# Mutating a minibinder against sarcosine oxidase subunit gamma

The target is the gamma subunit of an actinomycete sarcosine oxidase.

Target sequence: MARTGGAARLRVLPFPSQVELRLDDEDADCFGPRVGQFLDCGMPAPGTATGEGDPHILWAGPGWYLIVDRPDRAPGILAGLHDALGGDCGGTCGSAVDVSAARTVLELSGPSAGDVLRHGCALDLHPRVFGPRRCAQTQLAQAQVMLHRTAPDEYRIFVRFSYADYLTRWLLDAMTEYLPA

Starting binder: MARLRFNFGGIELEIELPPEYIEAIREEFRLQKRLYERYGRDIDPRAILSLILKIHRAAAEARARARS

Co-folded model of the target and the binder:
Amino acid sequence: MARTGGAARLRVLPFPSQVELRLDDEDADCFGPRVGQFLDCGMPAPGTATGEGDPHILWAGPGWYLIVDRPDRAPGILAGLHDALGGDCGGTCGSAVDVSAARTVLELSGPSAGDVLRHGCALDLHPRVFGPRRCAQTQLAQAQVMLHRTAPDEYRIFVRFSYADYLTRWLLDAMTEYLPA
Amino acid sequence: MARLRFNFGGIELEIELPPEYIEAIREEFRLQKRLYERYGRDIDPRAILSLILKIHRAAAEARARARS
């Protein structure tokens, strides 16, 4: 009979809101302060996330942000972003899209969480390099993911729907090496 | 939230789902039970995980469409 190990734990998060925000550099200078004021958190620097819980913003790449919140918040986020991106700022290319259904979000936590990830991730997970509030798009096993370290022993893993079953099975197999004796 | 626990390879996986999706979960479990009854064995935990992940995604898509 299987039992829960204390070293690492896996959860499937219940339907976090996800909104993709596209702002090139000129639009980020212009609209960034408005977006930050609406969400009550600043726009993240490359490789980081901002916000104290929900909502929070992950840097996903140049001109590309992922806004994450509790379930059922995407319509309010879109409405607020449309207001923040409206107006005369030289606005040309800013856009926001509800992508809540695009990725499953897994939460891997516990003292062995980093060791589990190292089985299939080449990213340097040392706290000096990838500490809390860091995020990166990377490969985990055979899946492309957004990896967000939310606490010293806690990671959120955003994986496209089509890979979620594969990646969850991979994680569970990797976690077996850390079950108590 | 409805809390579901699954046994997989010696590890428990915990999933929480909003209550409004309970009937969809029940319908899928009924279907899976009918499919497995002729084999005379317990339902495979990994098959249940795949099912729950599908329900989870379908629910997320339905929420997104209702807001567009």

All structures and outcomes here are computational predictions rather than measurements.

## F to Y at position 8, L to G at 49, H to M at 56, R to L at 57

Binder F8, L49 and R57 rest on target L172, T168 and F161, respectively. Binder H56 touches target V12 and F15 and hydrogen-bonds to the L13 backbone. The predicted verdict is detrimental, and the starting design remains the incumbent. The mutant has no reliable pose, and with so many contacts altered together, no single mutation can be blamed.

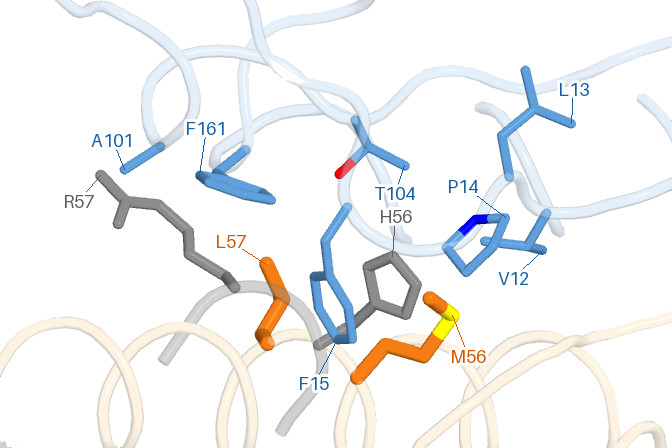
H to M at position 56 and R to L at 57 near target V12, F15 and F161, with old side chains gray, new ones orange and target residues blue. The close-ups each come from a single predicted structure, whose polar contacts are dashed; the text counts only contacts that most of the models share.

## G to S at position 10, E to I at 12, L to D at 13, S to Y at 50

Binder G10 grazes target L179, E12 has no regular partner, L13 meets target L10, and S50 hydrogen-bonds to target D165 and R169. Predicted engagement fades, so the incumbent stays. Docking is uncertain, but a charge at a hydrophobic contact and a ring at a small polar site are both plausible costs.

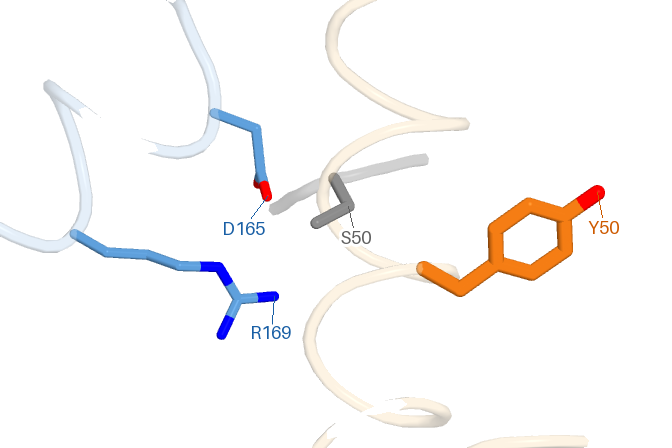
S to Y at position 50, overlaid on the earlier pose beside target D165 and R169.

## A to G at position 60, A to R at 64

On the binder's second helix, A60 lies against target F15 and A64 brushes target D98. The complex is predicted to form more readily, and this mutant becomes the incumbent. G60 only skims F15, while R64 reaches target S100 and A101. That reach may outweigh the lighter F15 contact and the loss of binder E14's salt bridge to target R9, though neither mutation is tested alone.

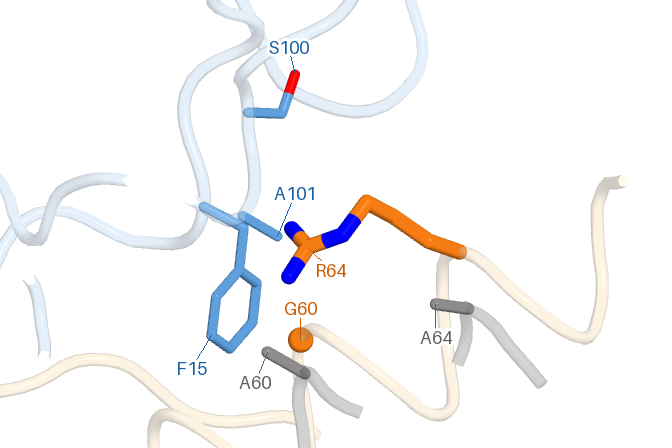
A to R at position 64 and A to G at 60 near target F15, S100 and A101, with the old binder overlaid on the new pose.

## I to T at position 11, L to Y at 49, L to R at 53, H to N at 56

Binder I11, on the second strand, covers target L172, M175, T176 and L179. Binder L49 touches target T168 and R169, L53 touches D165 and T168, and H56 bonds to the L13 backbone. The computed verdict is strongly detrimental, and the mutant is dropped. It cannot be placed reliably, perhaps because aliphatic contacts with the target helix turn polar or bulky.

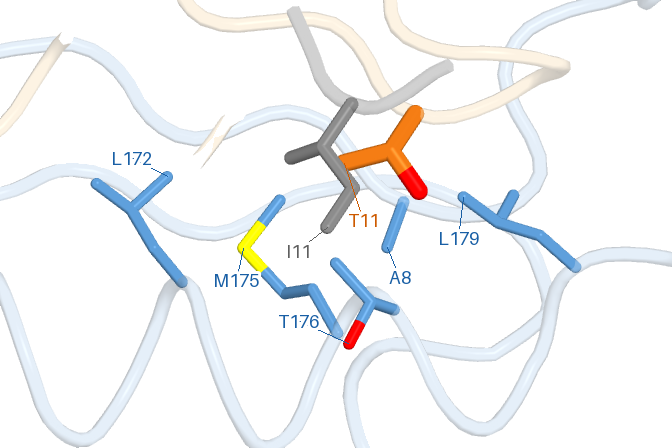
I to T at position 11, near target L172, M175, T176 and L179.

## I to V at position 11, E to R at 14, I to V at 15, A to G at 59

Binder I11 sits on that same patch, while E14 pairs with the backbone of target L10 and V12 and salt-bridges R11. Binder I15 touches target V12, and A59 grazes F15. Predicted engagement fades sharply, and the incumbent stands. No convincing pose emerges, although an arginine facing target R11 is a reasonable suspect.

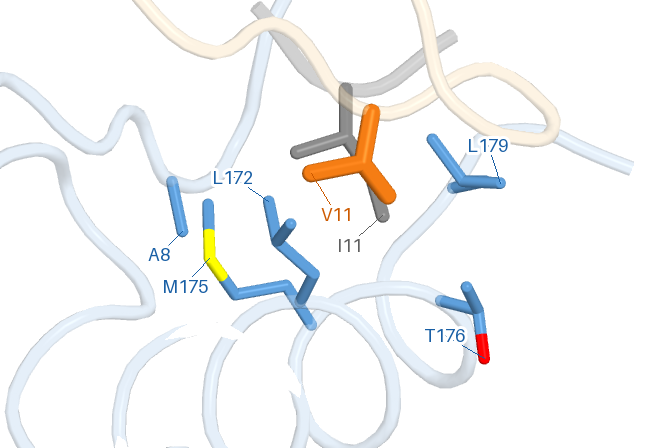
I to V at position 11, near target L172, M175, T176 and L179.

## F to Q at position 8, R to K at 46, A to L at 47

Binder F8 contacts target L172. Binder R46 lies against target R169, making a backbone hydrogen bond despite their like charges, and A47 brushes the same residue. The complex is predicted to form far less readily, so nothing carries forward. Without a dependable pose, the cause is unresolved.

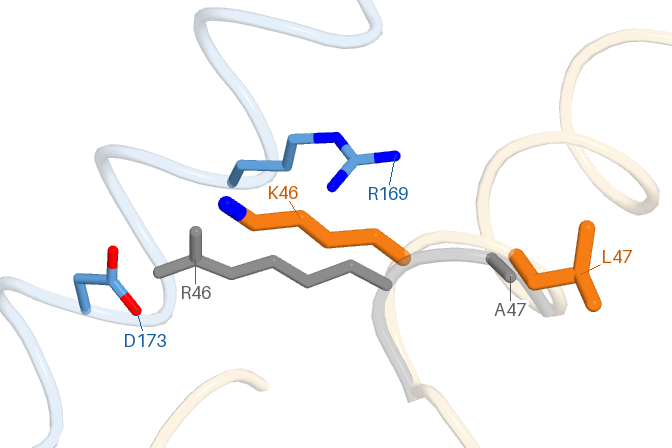
R to K at position 46 and A to L at 47, overlaid on the earlier pose beside target R169 and D173.

## R to K at position 46, H to N at 56, R to F at 63

Binder R46 sits beside target R169, H56 touches V12, F15 and the L13 backbone, and R63 salt-bridges D72. The predicted verdict is strongly beneficial, giving a new incumbent.

K46 keeps contact with target R169 and gains a salt bridge to D173. N56 leaves F15 but retains V12 and the backbone hydrogen bond, while F63 settles against F15, P71 and D72. Better charge pairing and added aromatic contact probably contribute, though their shares are unknown. Both K46 and N56 appear in earlier rejected mutants, so rejecting a combination does not condemn each member.

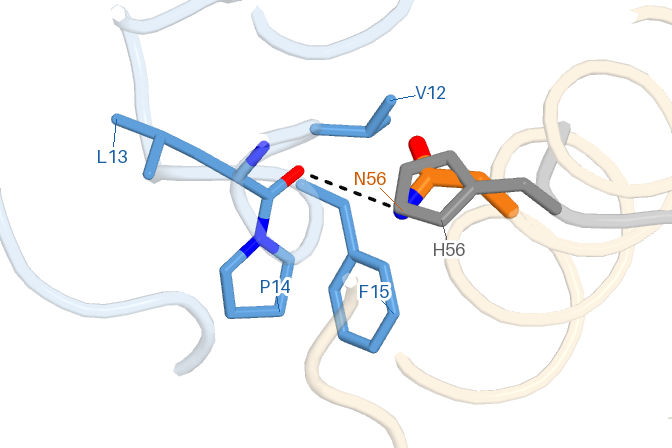
H to N at position 56, near target V12, L13, P14 and F15.

## R to N at position 5, E to L at 12, L to Y at 53, R to K at 57

Binder R5 is near the like-charged target R9, whereas E12 salt-bridges R9 and pairs with the L10 backbone. Binder L53 nestles among target V12, A164, D165 and T168, and R57 meets F161. Predicted engagement falls steeply, leaving the incumbent in place. The pose is uncertain, but tyrosine may be too large for the enclosed site at 53.

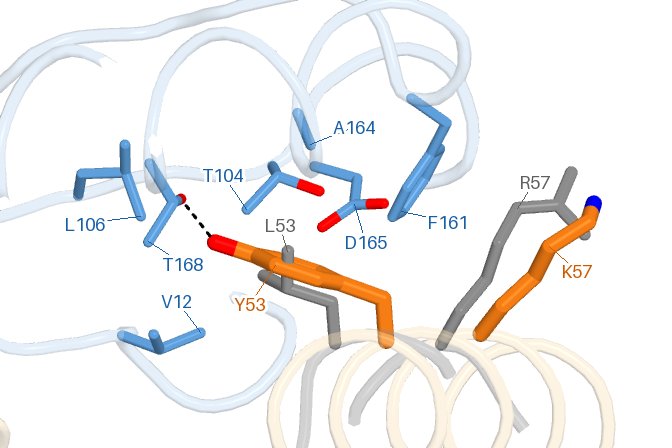
L to Y at position 53 and R to K at 57, near target V12, F161, A164, D165 and T168.

## E to F at position 14, L to A at 17

Binder E14 salt-bridges target R9 and R11, and L17 touches F15. The complex is predicted to form less readily, and the mutant is set aside. F14 preserves the backbone pairing and lies against both arginines, but the salt bridges vanish, and A17 loses hold of F15. Either loss could explain the decline.

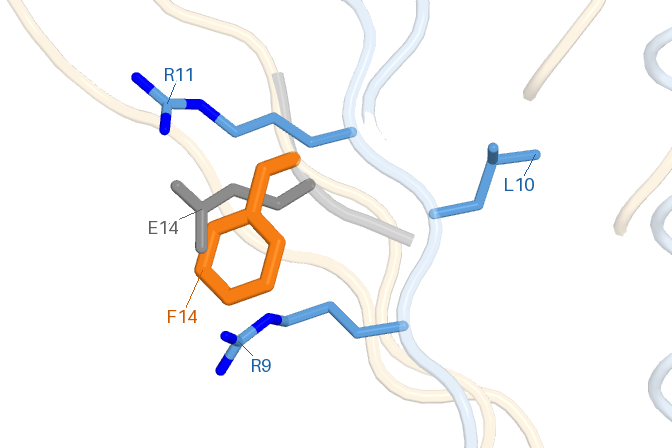
E to F at position 14, beside target R9, L10 and R11.

## M to K at position 1, P to I at 45, L to A at 49, I to P at 52

Binder M1 touches target P14 and F15, P45 grazes L172, L49 covers T168 and L172, and I52 meets V12. The computed verdict is strongly detrimental, so the incumbent stays. No trustworthy pose results. Proline within the binder's helix could distort it, and alanine at 49 offers little contact surface.

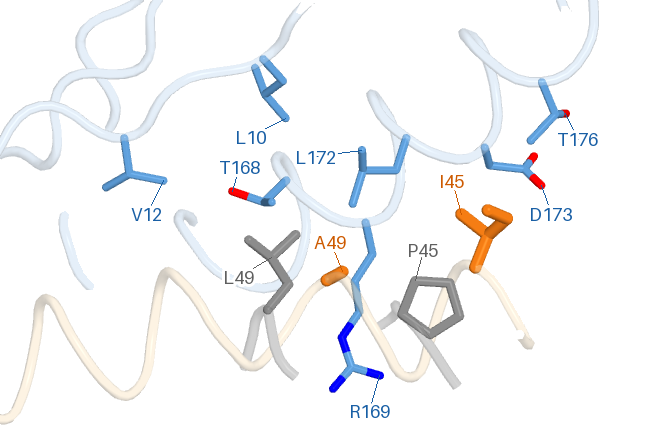
L to A at position 49 and P to I at 45, near target T168, R169 and L172.

## I to V at position 15

Binder I15, on the second strand, rests against target V12. Predicted engagement intensifies, and the mutant takes over as incumbent. The gain belongs to this mutation alone, yet V15 only just reaches V12, so the contacts do not explain it.

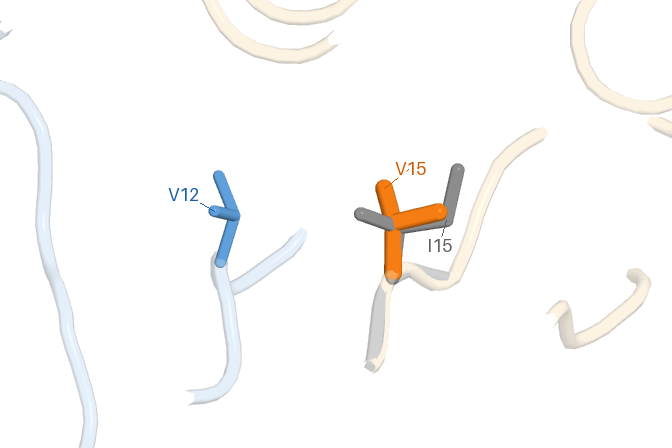
I to V at position 15, beside target V12.

## Q to E at position 32, A to E at 58

Binder Q32 and A58, one on each helix, have no persistent target contact. The complex is predicted to form about as readily, and the incumbent is retained. Neither glutamate finds a partner, which probably explains the indifference.

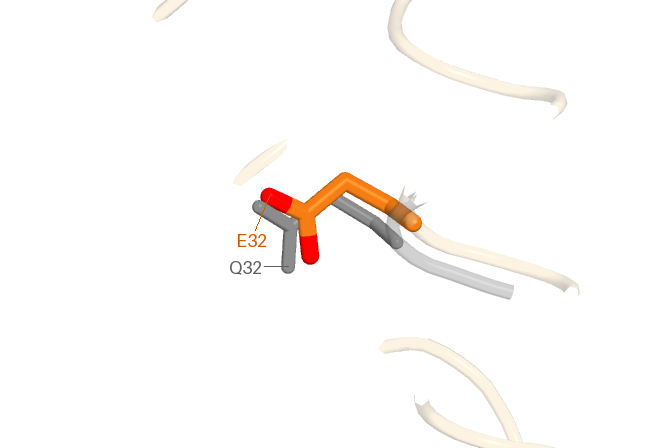
Q to E at position 32, with no target residue close enough to draw.

## A to E at position 2, A to G at 59, E to R at 61, F to Y at 63

Binder A2 and E61 lack steady partners, A59 touches target F15, and F63 contacts F15, P71 and D72. The predicted verdict is strongly detrimental, and the mutations are discarded. Y63 keeps the same neighbors, E2 and R61 find none, and binder R67 gains a salt bridge to target D72. G59 largely withdraws from F15 and may loosen the helix, but the contacts hardly account for so large a drop.

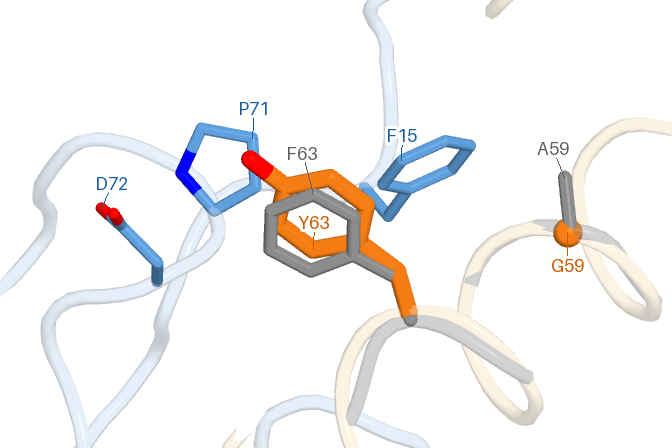
F to Y at position 63 and A to G at 59, near target F15, P71 and D72.

## G to A at position 10, E to R at 16, K to Y at 46, N to K at 56

Binder G10 skims target T4, A8 and L179. Binder E16 and K46 salt-bridge target R11 and D173, respectively, and N56 bonds to the L13 backbone. Predicted engagement fades markedly, and the incumbent holds. Docking is unreliable, plausibly because both charge pairs are removed and a compact hydrogen-bonding residue is lengthened.

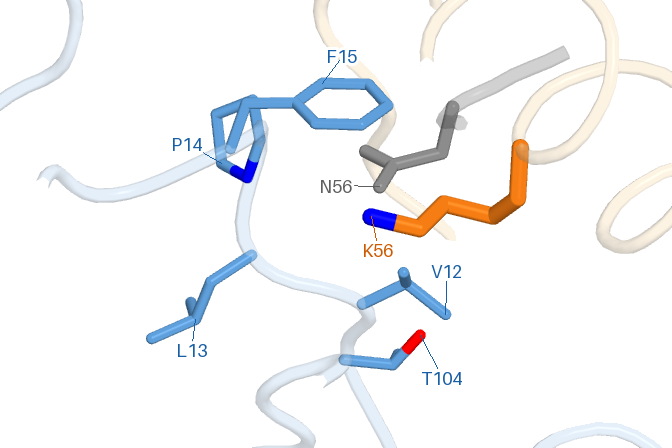
N to K at position 56, near target V12, L13, P14 and F15.

## F to A at position 8, Y to M at 39, L to M at 49, R to A at 65

Binder L49 lies on target T168 and L172, while F8, Y39 and R65 have no steady contact in the incumbent. The complex is predicted to form more readily, and all four mutations carry forward. M49 keeps both partners, and the other three remain out of contact. Binder I11 and P45 now bear on target L172, though I11 leaves T176 and binder L13 leaves target L10. Flexible methionine may ease this repacking, but its effect is not isolated.

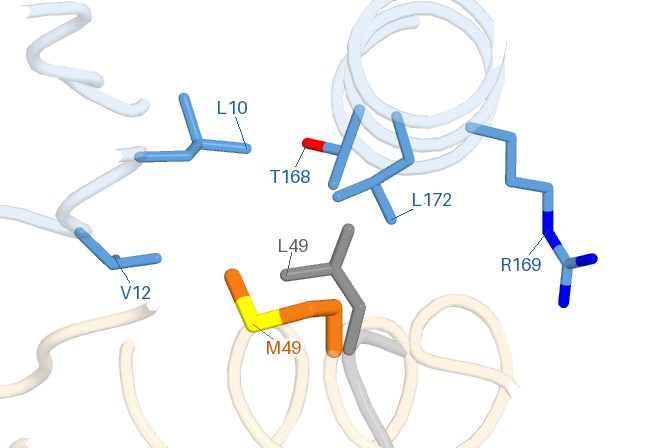
L to M at position 49, near target T168, R169 and L172.

## G to Y at position 10, S to Y at 50, F to I at 63, R to E at 64

Binder G10 brushes target L179, S50 bonds to D165 and R169, F63 covers F15, P71 and D72, and R64 reaches S100 and A101. The computed verdict is strongly detrimental, so the incumbent remains. As with the earlier tyrosine at 50, the pose is unresolved. Crowding there is possible, though both mutants also replace G10.

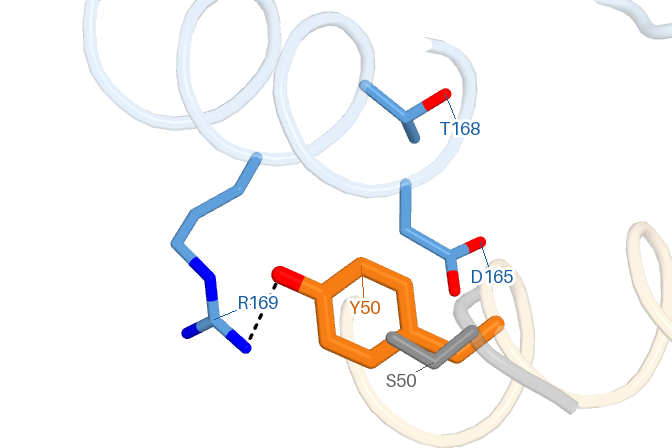
S to Y at position 50, near target D165, T168 and R169.

## E to P at position 12

Binder E12 touches target R9 and pairs with the L10 backbone. Predicted engagement remains steady, and the incumbent is kept. P12 preserves both contacts. Since proline has no amide hydrogen, the bond presumably uses its carbonyl.

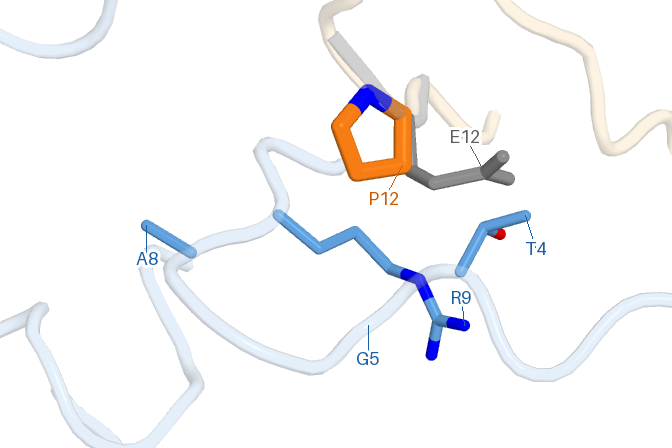
E to P at position 12, near target T4, G5, A8 and R9.

## What the target wants

The best design is the incumbent carrying A8, V15, M39, K46, M49, N56, G60, F63, R64 and A65, and it is predicted to bind far better than the start.

Final binder: MARLRFNAGGIELEVELPPEYIEAIREEFRLQKRLYERMGRDIDPKAIMSLILKINRAAGEAFRAARS

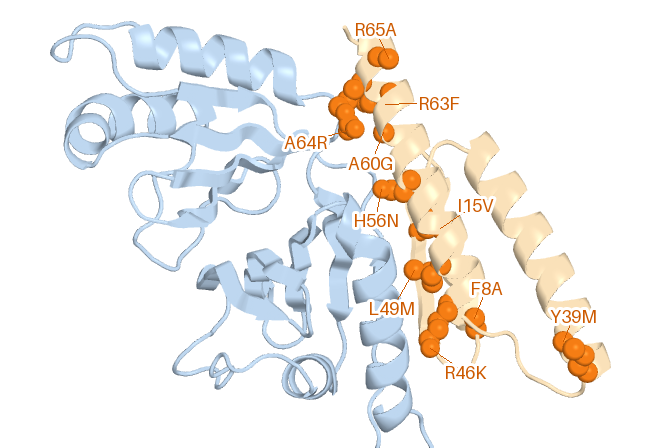
The final complex, with the target pale blue, the binder pale orange and side chains that differ from the start as orange spheres.

The predictions favor a binder strand that pairs with target L10 and V12, with glutamates at binder positions 14 and 16 facing the target's R9 and R11. Position 12 accepts proline, and 15 prefers valine to isoleucine.

Against the target helix from A164 to M175, they favor nonaromatic hydrophobic side chains at binder 11, 49 and 53, a small hydrogen-bonding serine at 50, and lysine at 46 to pair with target D173. Farther along, the favored design uses binder N56 to bond to the target L13 backbone, A59 and F63 to cover F15, and R57 and R64 to reach F161 and the S100–A101 loop.

The predictions argue against positive charge facing target R11, bulky residues at binder 50 or 53, very small ones at 49, replacing G10, and proline or glycine at 52 or 59, respectively. These warnings all come from combined mutations, so the evidence against any single substitution is tentative.